# A small binder on the helical face of a bacterial HIT family protein

The surface in question belongs to a bacterial HIT family protein and is formed mainly by its C-terminal helix, the end of a neighbouring helix and the surrounding loops. The binder is an 84-residue miniprotein. All structures and binding effects described here are inferred by computation, and none is observed by experiment.

Target sequence: MKSDPKECLYCQSNETLHNLMIEVAELSVSRVFIFKEQTYRGRCLVAYKDHVDDINLLGDDDRNAFMSDVVRVTRAMQKVFNPDKINYGAYADTLEHLHFHLVPKYVGGPDFGGVFRMNPQQTYLTEAEYASMAEALRKEL

Starting binder sequence: MSLMQKKLKEFLEFLKSKGIEEYELDLSDANYEGKNYKVGIIEFKADKELLKEIKKKLSELFYSFPPYDKKEGILKAFISPKDN

The two are predicted to dock like this:
């Protein structure tokens, strides 16, 4: 089943998007966001610029450009957060617009060695903390 | 003296008391939802044994996230001053 761009939070840039995440930058073929839930401190999302339901629907050049953008965000996250690992997740069961979760993990921190939780709903930051995190990432992108 | 400068002065004196006198500091402004915030990144070498005390002091003075690079022994803290 093909998803509808009019019901897509990325395509509409709607209030649901703004409640869940903070847009940090636009890259070559993607938009980069900080997820507001910060159990995994520094967690970002990278969404493809157009409404495409699956990475397999991209041509080679667009796919390579998208994965290049993902790597660019990874490198910024490494400089900013010094994580022990970054987990990558692309699921899209219900929100089909192509996006990757980039989830930093720390030894001794939440779920190291296991699967990250999609929506923990535990840790939220202050406005000052979000501002600091967003600015730090922008400087490295 | 700005709030950021006052909080930094206190933090740097604390670091000195722990034998830490060398650091890298980058201060800037960040905009979030129409508001401007003074923000910074401070980076320094610290022994693992000091982390608990340093993190406690950071939380008293700043909204902060202080990731620690265990391999290099470097603490890198994002800071924005608390208003108290």
């Amino acid at each position: 089943m093909k998803s509808d761009p009019k019901e897509c939070l990325y395509c509409q840039s709607n209030e649901t998007l703004h409640n869940l995440m903070i847009e940090v930058a636009e890259l070559s073929v993607s938009r980069v966001f900080i997820f507001k839930e910060q159990t995994y401190r520094g967690r970002c999302l990278v969404a493809y610029k157009d409404h495409v339901d699956d990475i397999n629907l991209l041509g080679d050049d667009d796919r390579n450009a998208f994965m290049s953008d993902v790597v660019r965000v990874t490198r910024a996250m490494q400089k900013v957060f010094n994580p022990d690992k970054i987990n990558y997740g692309a699921y899209a069961d219900t929100l089909e617009h192509l996006h990757f979760h980039l989830v930093p993990k720390y030894v001794g921190g939440p779920d190291f060695g296991g699967v990250f939780r999609m929506n923990p709903q535990q840790t939220y930051l202050t406005e000052a903390e979000y501002a600091s995190m967003a600015e730090a990432l922008r400087k490295e992108l | 003296m700005s709030l950021m400068q006052k909080k930094l002065k206190e933090f740097l004196e604390f670091l000195k008391s722990k034998g830490i006198e060398e650091y890298e500091l980058d201060l800037s402004d960040a905009n979030y939802e129409g508001k401007n915030y003074k923000v910074g990144i401070i980076e320094f070498k610290a022994d693992k044994e000091l982390l608990k005390e340093i993190k406690k002091k950071l939380s008293e003075l700043f909204y902060s996230f202080p990731p620690y690079d265990k391999k290099e022994g470097i603490l890198k803290a994002f800071i924005s001053p608390k208003d108290n």

The starting design has no reliably modelled position on the target. It serves as the current lead until a variant surpasses it, and each variant is built from, and compared with, the lead of the moment.

## 1. E33S/Y37L

E33S/Y37L appears detrimental to predicted binding. The binder loses a negative charge at loop position 33 and trades an aromatic ring for a branched aliphatic side chain at position 37, in its second strand. Neither design docks convincingly, so contacts cannot explain the decline.

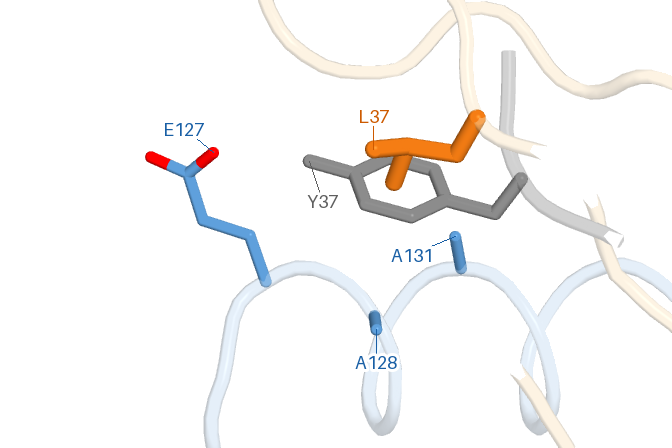
Y37L near target Glu127, Ala128 and Ala131, with the old side chain in gray, the new one in orange and target residues in blue. Here and below, any dashes link polar atoms that lie close in one sampled model; a bond that most other predictions lack is treated as absent in the text.

## 2. S80A

With S80A, the variant matches the current lead in predicted binding. Removing this hydroxyl from the binder's fourth strand leaves an alanine that only grazes target Ala128. The replacement is not kept.

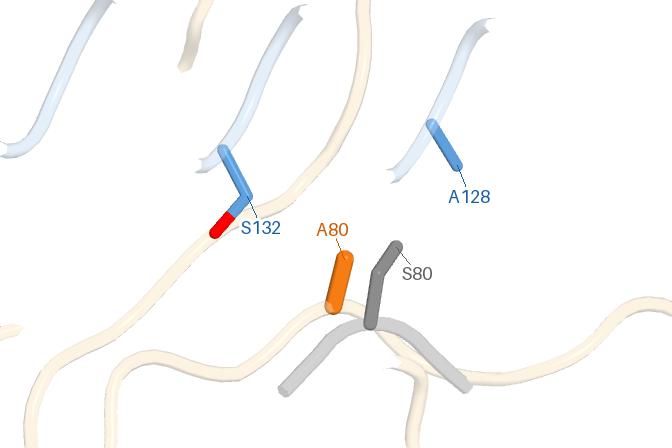
S80A near target Ala128 and Ser132.

## 3. Y32D/Y37F/F78Y

Here Y32D/Y37F/F78Y is examined, and predicted binding is diminished by it. An acid replaces a ring in the binder's first strand, while the rings in its second and fourth strands respectively lose and gain a hydroxyl. No dependable pose emerges, and the effects cannot be separated.

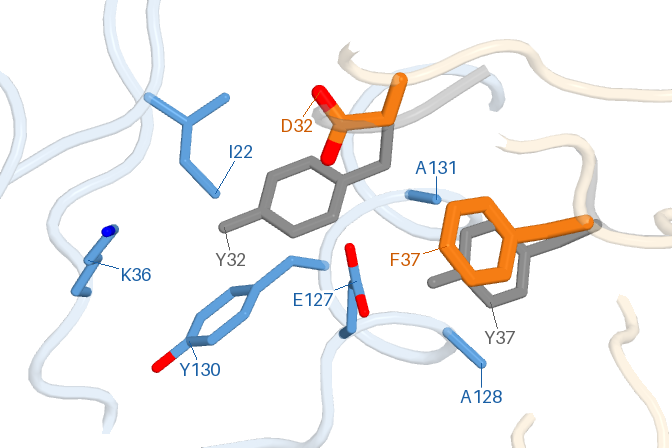
Y37F and Y32D near target Ile22, Lys36, Glu127, Ala128, Tyr130 and Ala131.

## 4. Y37R

For Y37R, the computed verdict is worsened binding. A long, flexible cation replaces the aromatic side chain in the binder's second strand. Placement on the target remains uncertain, leaving no contact to account for the result.

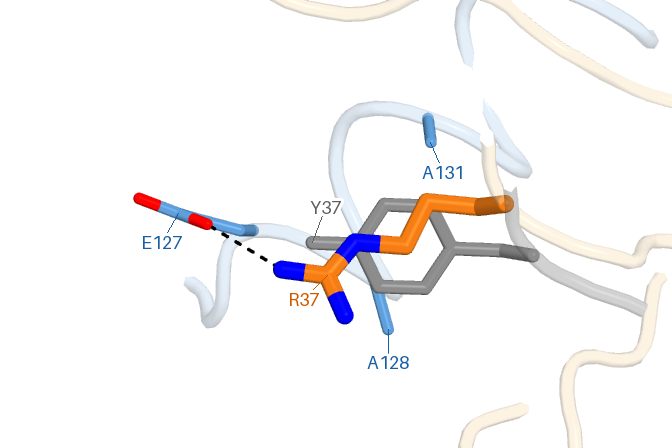
Y37R near target Glu127, Ala128 and Ala131.

## 5. S28P

S28P appears harmful to modelled binding. Proline removes both a hydroxyl and a backbone NH from the binder's first strand and may disturb strand pairing, although there is no trustworthy pose against which to check this.

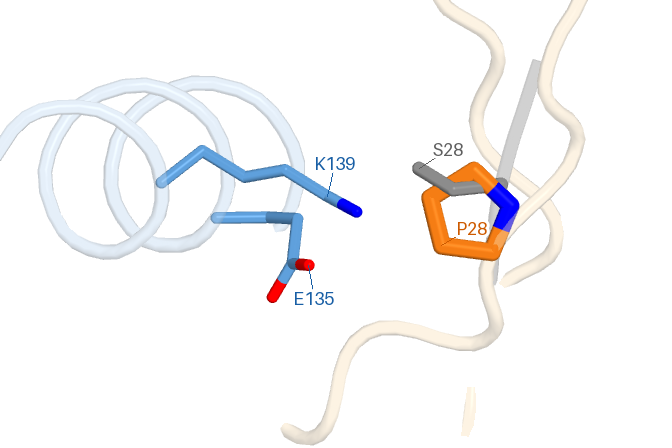
S28P near target Glu135 and Lys139.

## 6. Y63Q/K76T

The Y63Q/K76T variant underperforms the current lead in predicted binding. The binder's third strand gives up a ring and its fourth a positive charge. Docking is again unresolved, so the cause is unclear and the starting design remains the lead.

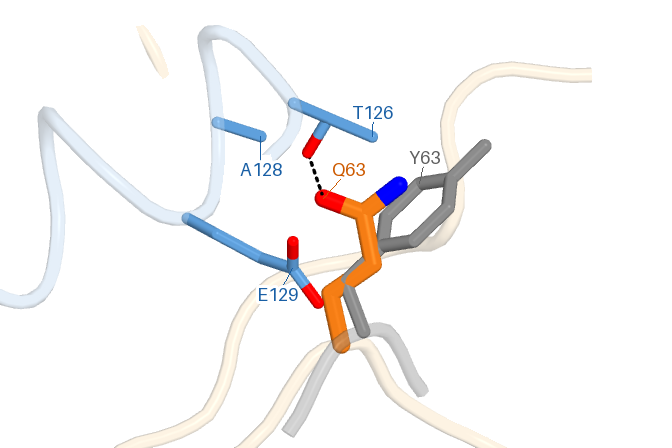
Y63Q near target Thr126, Ala128 and Glu129.

## 7. Y37F/P67I

Y37F/P67I is examined next, and predicted binding is enhanced by it. A defined interface now appears. Binder Phe37 lies against target Glu127, Ala128 and Ala131 on the C-terminal helix, while binder Ile67, in the third strand, meets target Phe81.

Small alanines leave room for a ring to rest on a helix, and phenylalanine has no hydroxyl to bury. Isoleucine offers a hydrophobic partner for the target's ring and suits a strand better than proline does. Either replacement could be responsible; Y37F also occurs in the poorer variant 3, but in different company. Both are carried forward in the new lead.

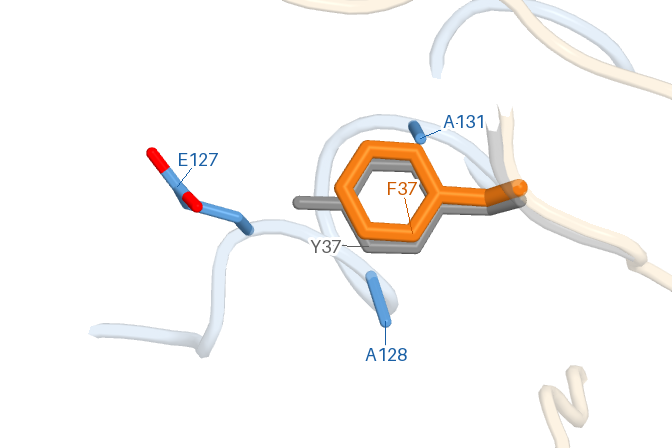
Y37F near target Glu127, Ala128 and Ala131.

## 8. Y63F/S64G/F65L

The computed verdict on Y63F/S64G/F65L is worsened binding. In the current lead's third strand, Tyr63 covers target Thr126, Ala128 and Glu129, Ser64 brushes target Glu129, and Phe65 nestles against target Phe81 and Met133. The variant has no well-defined pose. A missing hydroxyl, a more flexible backbone and a smaller hydrophobic side chain could each contribute.

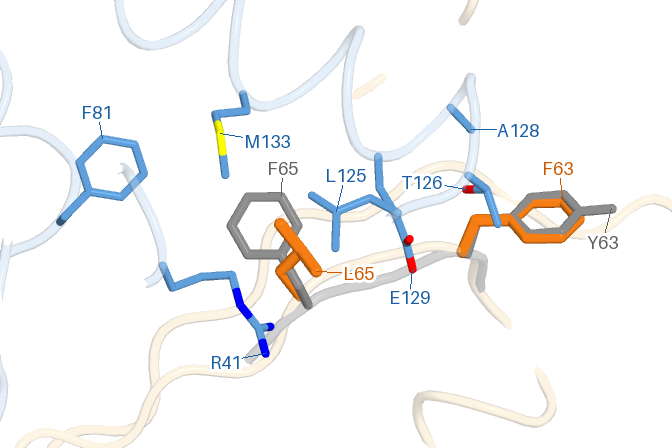
F65L and Y63F, laid onto the earlier design's pose, near target Arg41, Phe81, Leu125, Thr126, Ala128, Glu129 and Met133.

## 9. D29R/Y63K/S64Y

D29R/Y63K/S64Y appears strongly detrimental to predicted binding, and docking becomes unreliable. Binder Asp29 and Ser64 make only glancing contact in the lead, with target Glu135 and Glu129 respectively, whereas binder Tyr63 lies across the start of the helix. Losing that ring or crowding its neighbour may be costly. Adding positive charge near the target's glutamates is evidently not enough in this combination.

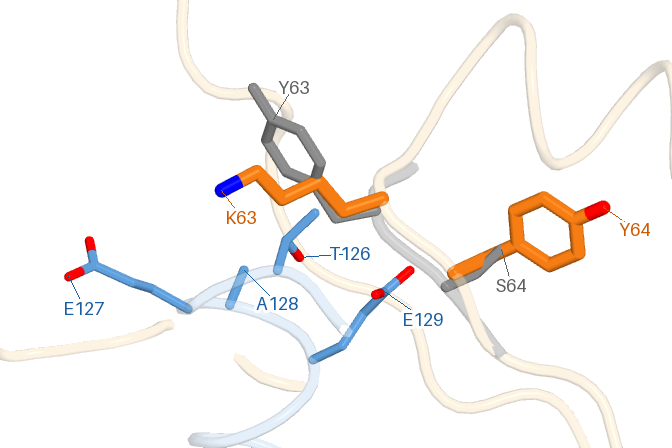
Y63K and S64Y, laid onto the earlier design's pose, near target Thr126, Glu127, Ala128 and Glu129.

## 10. F65M

With F65M, predicted binding stands level with the current lead. Binder Phe65 contacts target Phe81 and Met133; methionine keeps the contact with Met133 and leans toward Glu129 in place of Phe81. A long, pliable hydrophobic side chain seems able to substitute for the ring. The lead retains Phe65.

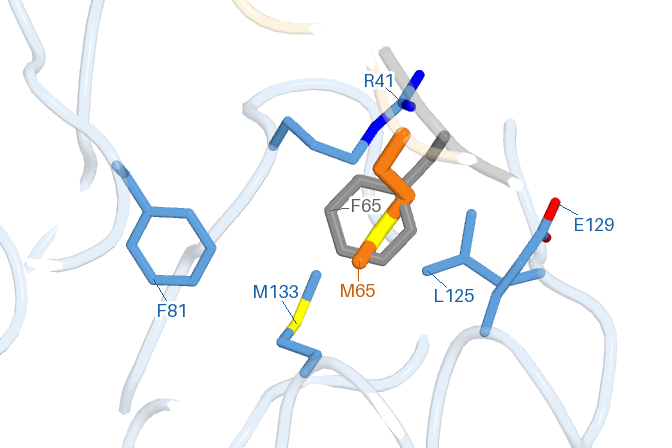
F65M near target Arg41, Phe81, Leu125, Glu129 and Met133.

## 11. D69Q

Here D69Q is examined, and modelled binding is enhanced by it. Asp69, in the binder's third strand, hydrogen-bonds to Asn82 in a target loop. The longer, neutral glutamine bonds to that residue's backbone, and binder Glu43 gains a hydrogen bond to Asn82 as well. An amide that both donates and accepts hydrogen bonds may fit this polar edge better than a carboxylate. The variant becomes the current lead.

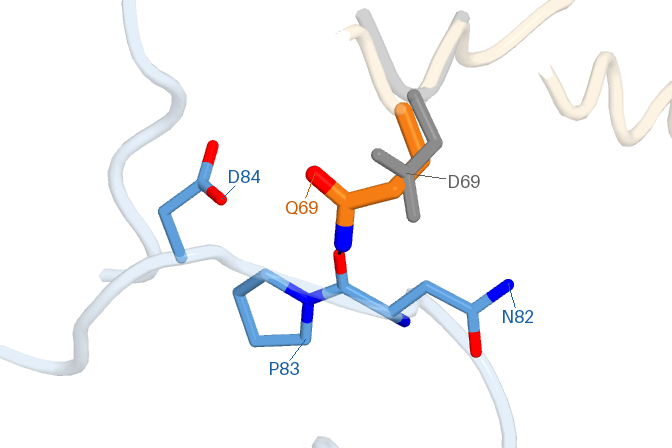
D69Q near target Asn82, Pro83 and Asp84.

## 12. A30E/F37G

For A30E/F37G, the computed verdict is much worsened binding, with no credible pose. In the lead, binder Ala30 sits against target Ala131 and Glu135, and binder Phe37 covers the adjoining helix surface. Glutamate would bring bulk and like charge toward Glu135, while glycine would remove the ring altogether. Both are plausible causes, and this variant cannot distinguish them.

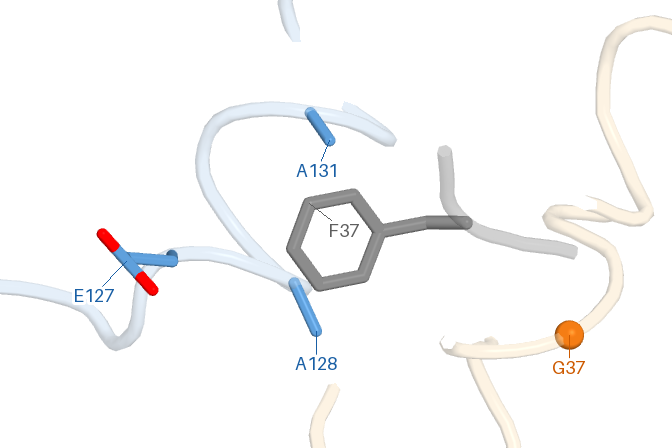
F37G, laid onto the earlier design's pose, near target Glu127, Ala128 and Ala131.

## 13. N31D/P66N/K70E

N31D/P66N/K70E appears beneficial to predicted binding, although the contacts at these sites hardly change. Binder position 31 still skims target Arg138, position 66 has no consistent partner, and loop position 70 still skims target Val107 and Gly108. Elsewhere, binder Gln69 gains a hydrogen bond to target Asn82.

An aspartate near Arg138 may be electrostatically favourable, and removing proline may relax the third strand, but no replacement is tested alone. All three pass into the new lead.

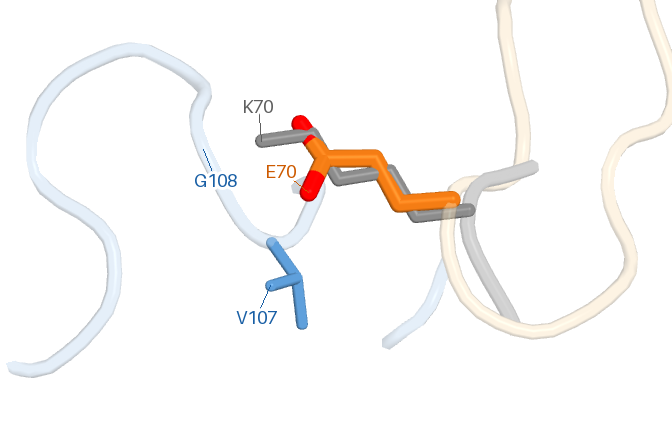
K70E near target Val107 and Gly108.

## 14. A30I

The A30I variant falls far below the current lead in predicted binding. Alanine in the binder's first strand fits against target Ala131 and Glu135, whereas isoleucine leaves the binder without a settled pose. The likely explanation is lack of room, since a branched side chain would hold the strand away from the helix. That reading also fits variant 12, where this position is likewise enlarged.

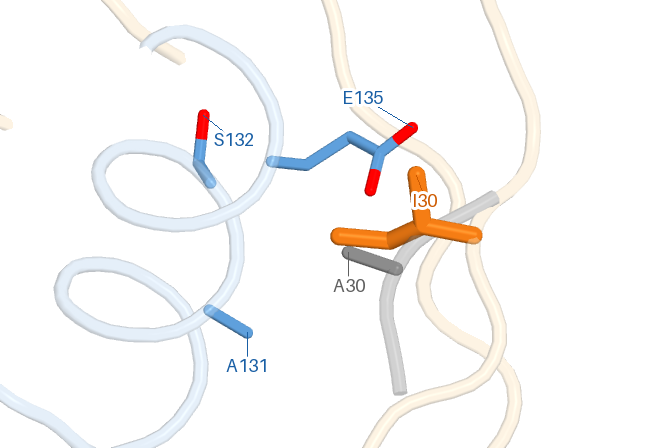
A30I near target Ala131, Ser132 and Glu135.

## 15. K35Q

When K35Q is examined, predicted binding is sharply diminished. Lys35, in the binder's second strand, forms a salt bridge with target Glu127. Glutamine is polar but uncharged, and with it the binder can no longer be placed reliably. The charge pair probably helps to fix the binder at the start of the helix.

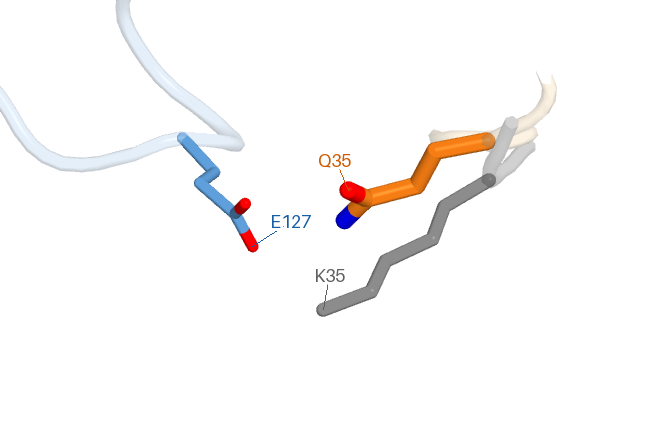
K35Q, laid onto the earlier design's pose, near target Glu127.

## 16. Y32N

The computed verdict on Y32N is greatly worsened binding. Tyr32 reaches from the binder's first strand across target Ile22, Glu127, Tyr130 and Ala131, while asparagine touches only Ala131. Binder Gln69 also loses a hydrogen bond to target Asn82, and a new contact between binder Lys76 and target Val80 does not compensate. This largely nonpolar patch seems to need a broad side chain, consistent with the decline of variant 3, which includes Y32D.

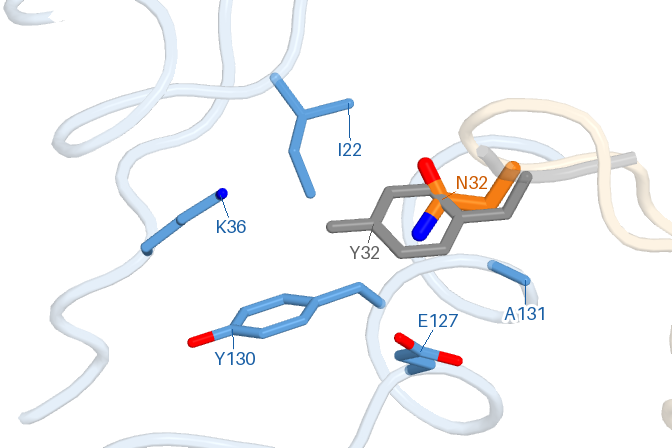
Y32N near target Ile22, Lys36, Glu127, Tyr130 and Ala131.

## 17. L51K

L51K appears favourable to predicted binding. Position 51 lies in the binder's second helix and makes no lasting target contact as either leucine or lysine. Elsewhere, binder Phe65 comes to rest against target Arg41, and binder Gln69 ceases to pack against target Asn82. The contacts do not clearly explain the gain, which may arise indirectly through the binder's own fold. The replacement is kept.

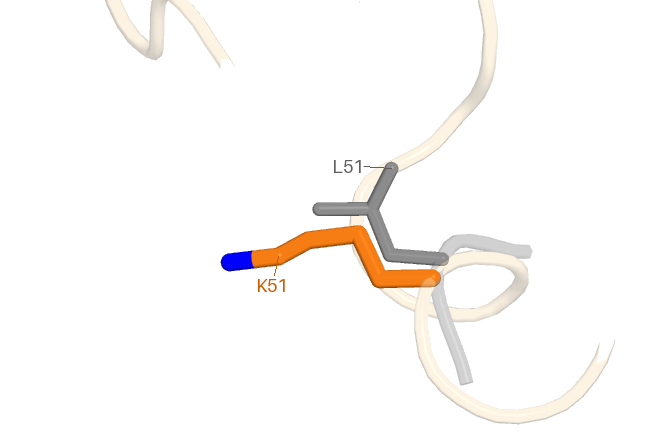
L51K, with no target residue close enough to be drawn.

## What the target asks of a binder

Variant 17 is the best design overall. It carries N31D/Y37F/L51K/P66N/P67I/D69Q/K70E, has a confidently modelled interface and is predicted to bind far better than the starting design.

Final binder sequence: MSLMQKKLKEFLEFLKSKGIEEYELDLSDADYEGKNFKVGIIEFKADKELKKEIKKKLSELFYSFNIYQEKEGILKAFISPKDN

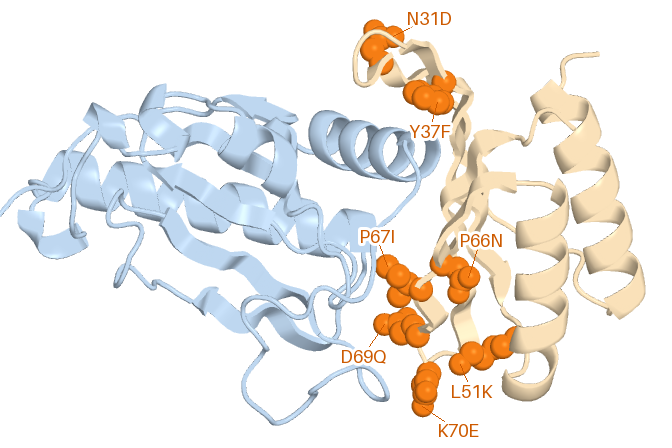
The final complex, with the target in pale blue, the binder in pale orange and side chains that differ from the start as orange spheres.

The predictions favour a sheet that lays broad side chains along the target's C-terminal helix. Binder Tyr32 spans target Ile22, Glu127, Tyr130 and Ala131, and binder Phe37 and Tyr63 flank target Ala128. Binder position 30 should stay small opposite target Ala131 and Glu135, and position 35 should keep a positive charge for target Glu127. Single replacements support the needs at positions 30, 32 and 35 most directly.

Beside this lies further hydrophobic packing. Binder Phe65, for which methionine serves about equally, meets target Arg41, Leu125, Glu129 and Met133. Binder Ile67 meets target Phe81 and Tyr106, Phe78 meets target Val80 and Phe81, and Val39 meets target Ser132.

Polar contacts complete the model, though none of the following is isolated in a well-docked variant. Binder Asp26 and Ser28 engage target Lys139, Ser64 makes a backbone hydrogen bond to target Glu129, and Lys76 bonds to the backbone of target Lys79 and Val80. Glutamine is favoured over aspartate at binder position 69, although it is not among the final model's main contacts.

Above all, the predictions argue against adding bulk at binder position 30, shrinking Tyr32 to a small polar residue or neutralising Lys35. They also disfavour the tested variants that remove the ring at position 37 or 63, or put proline at position 28.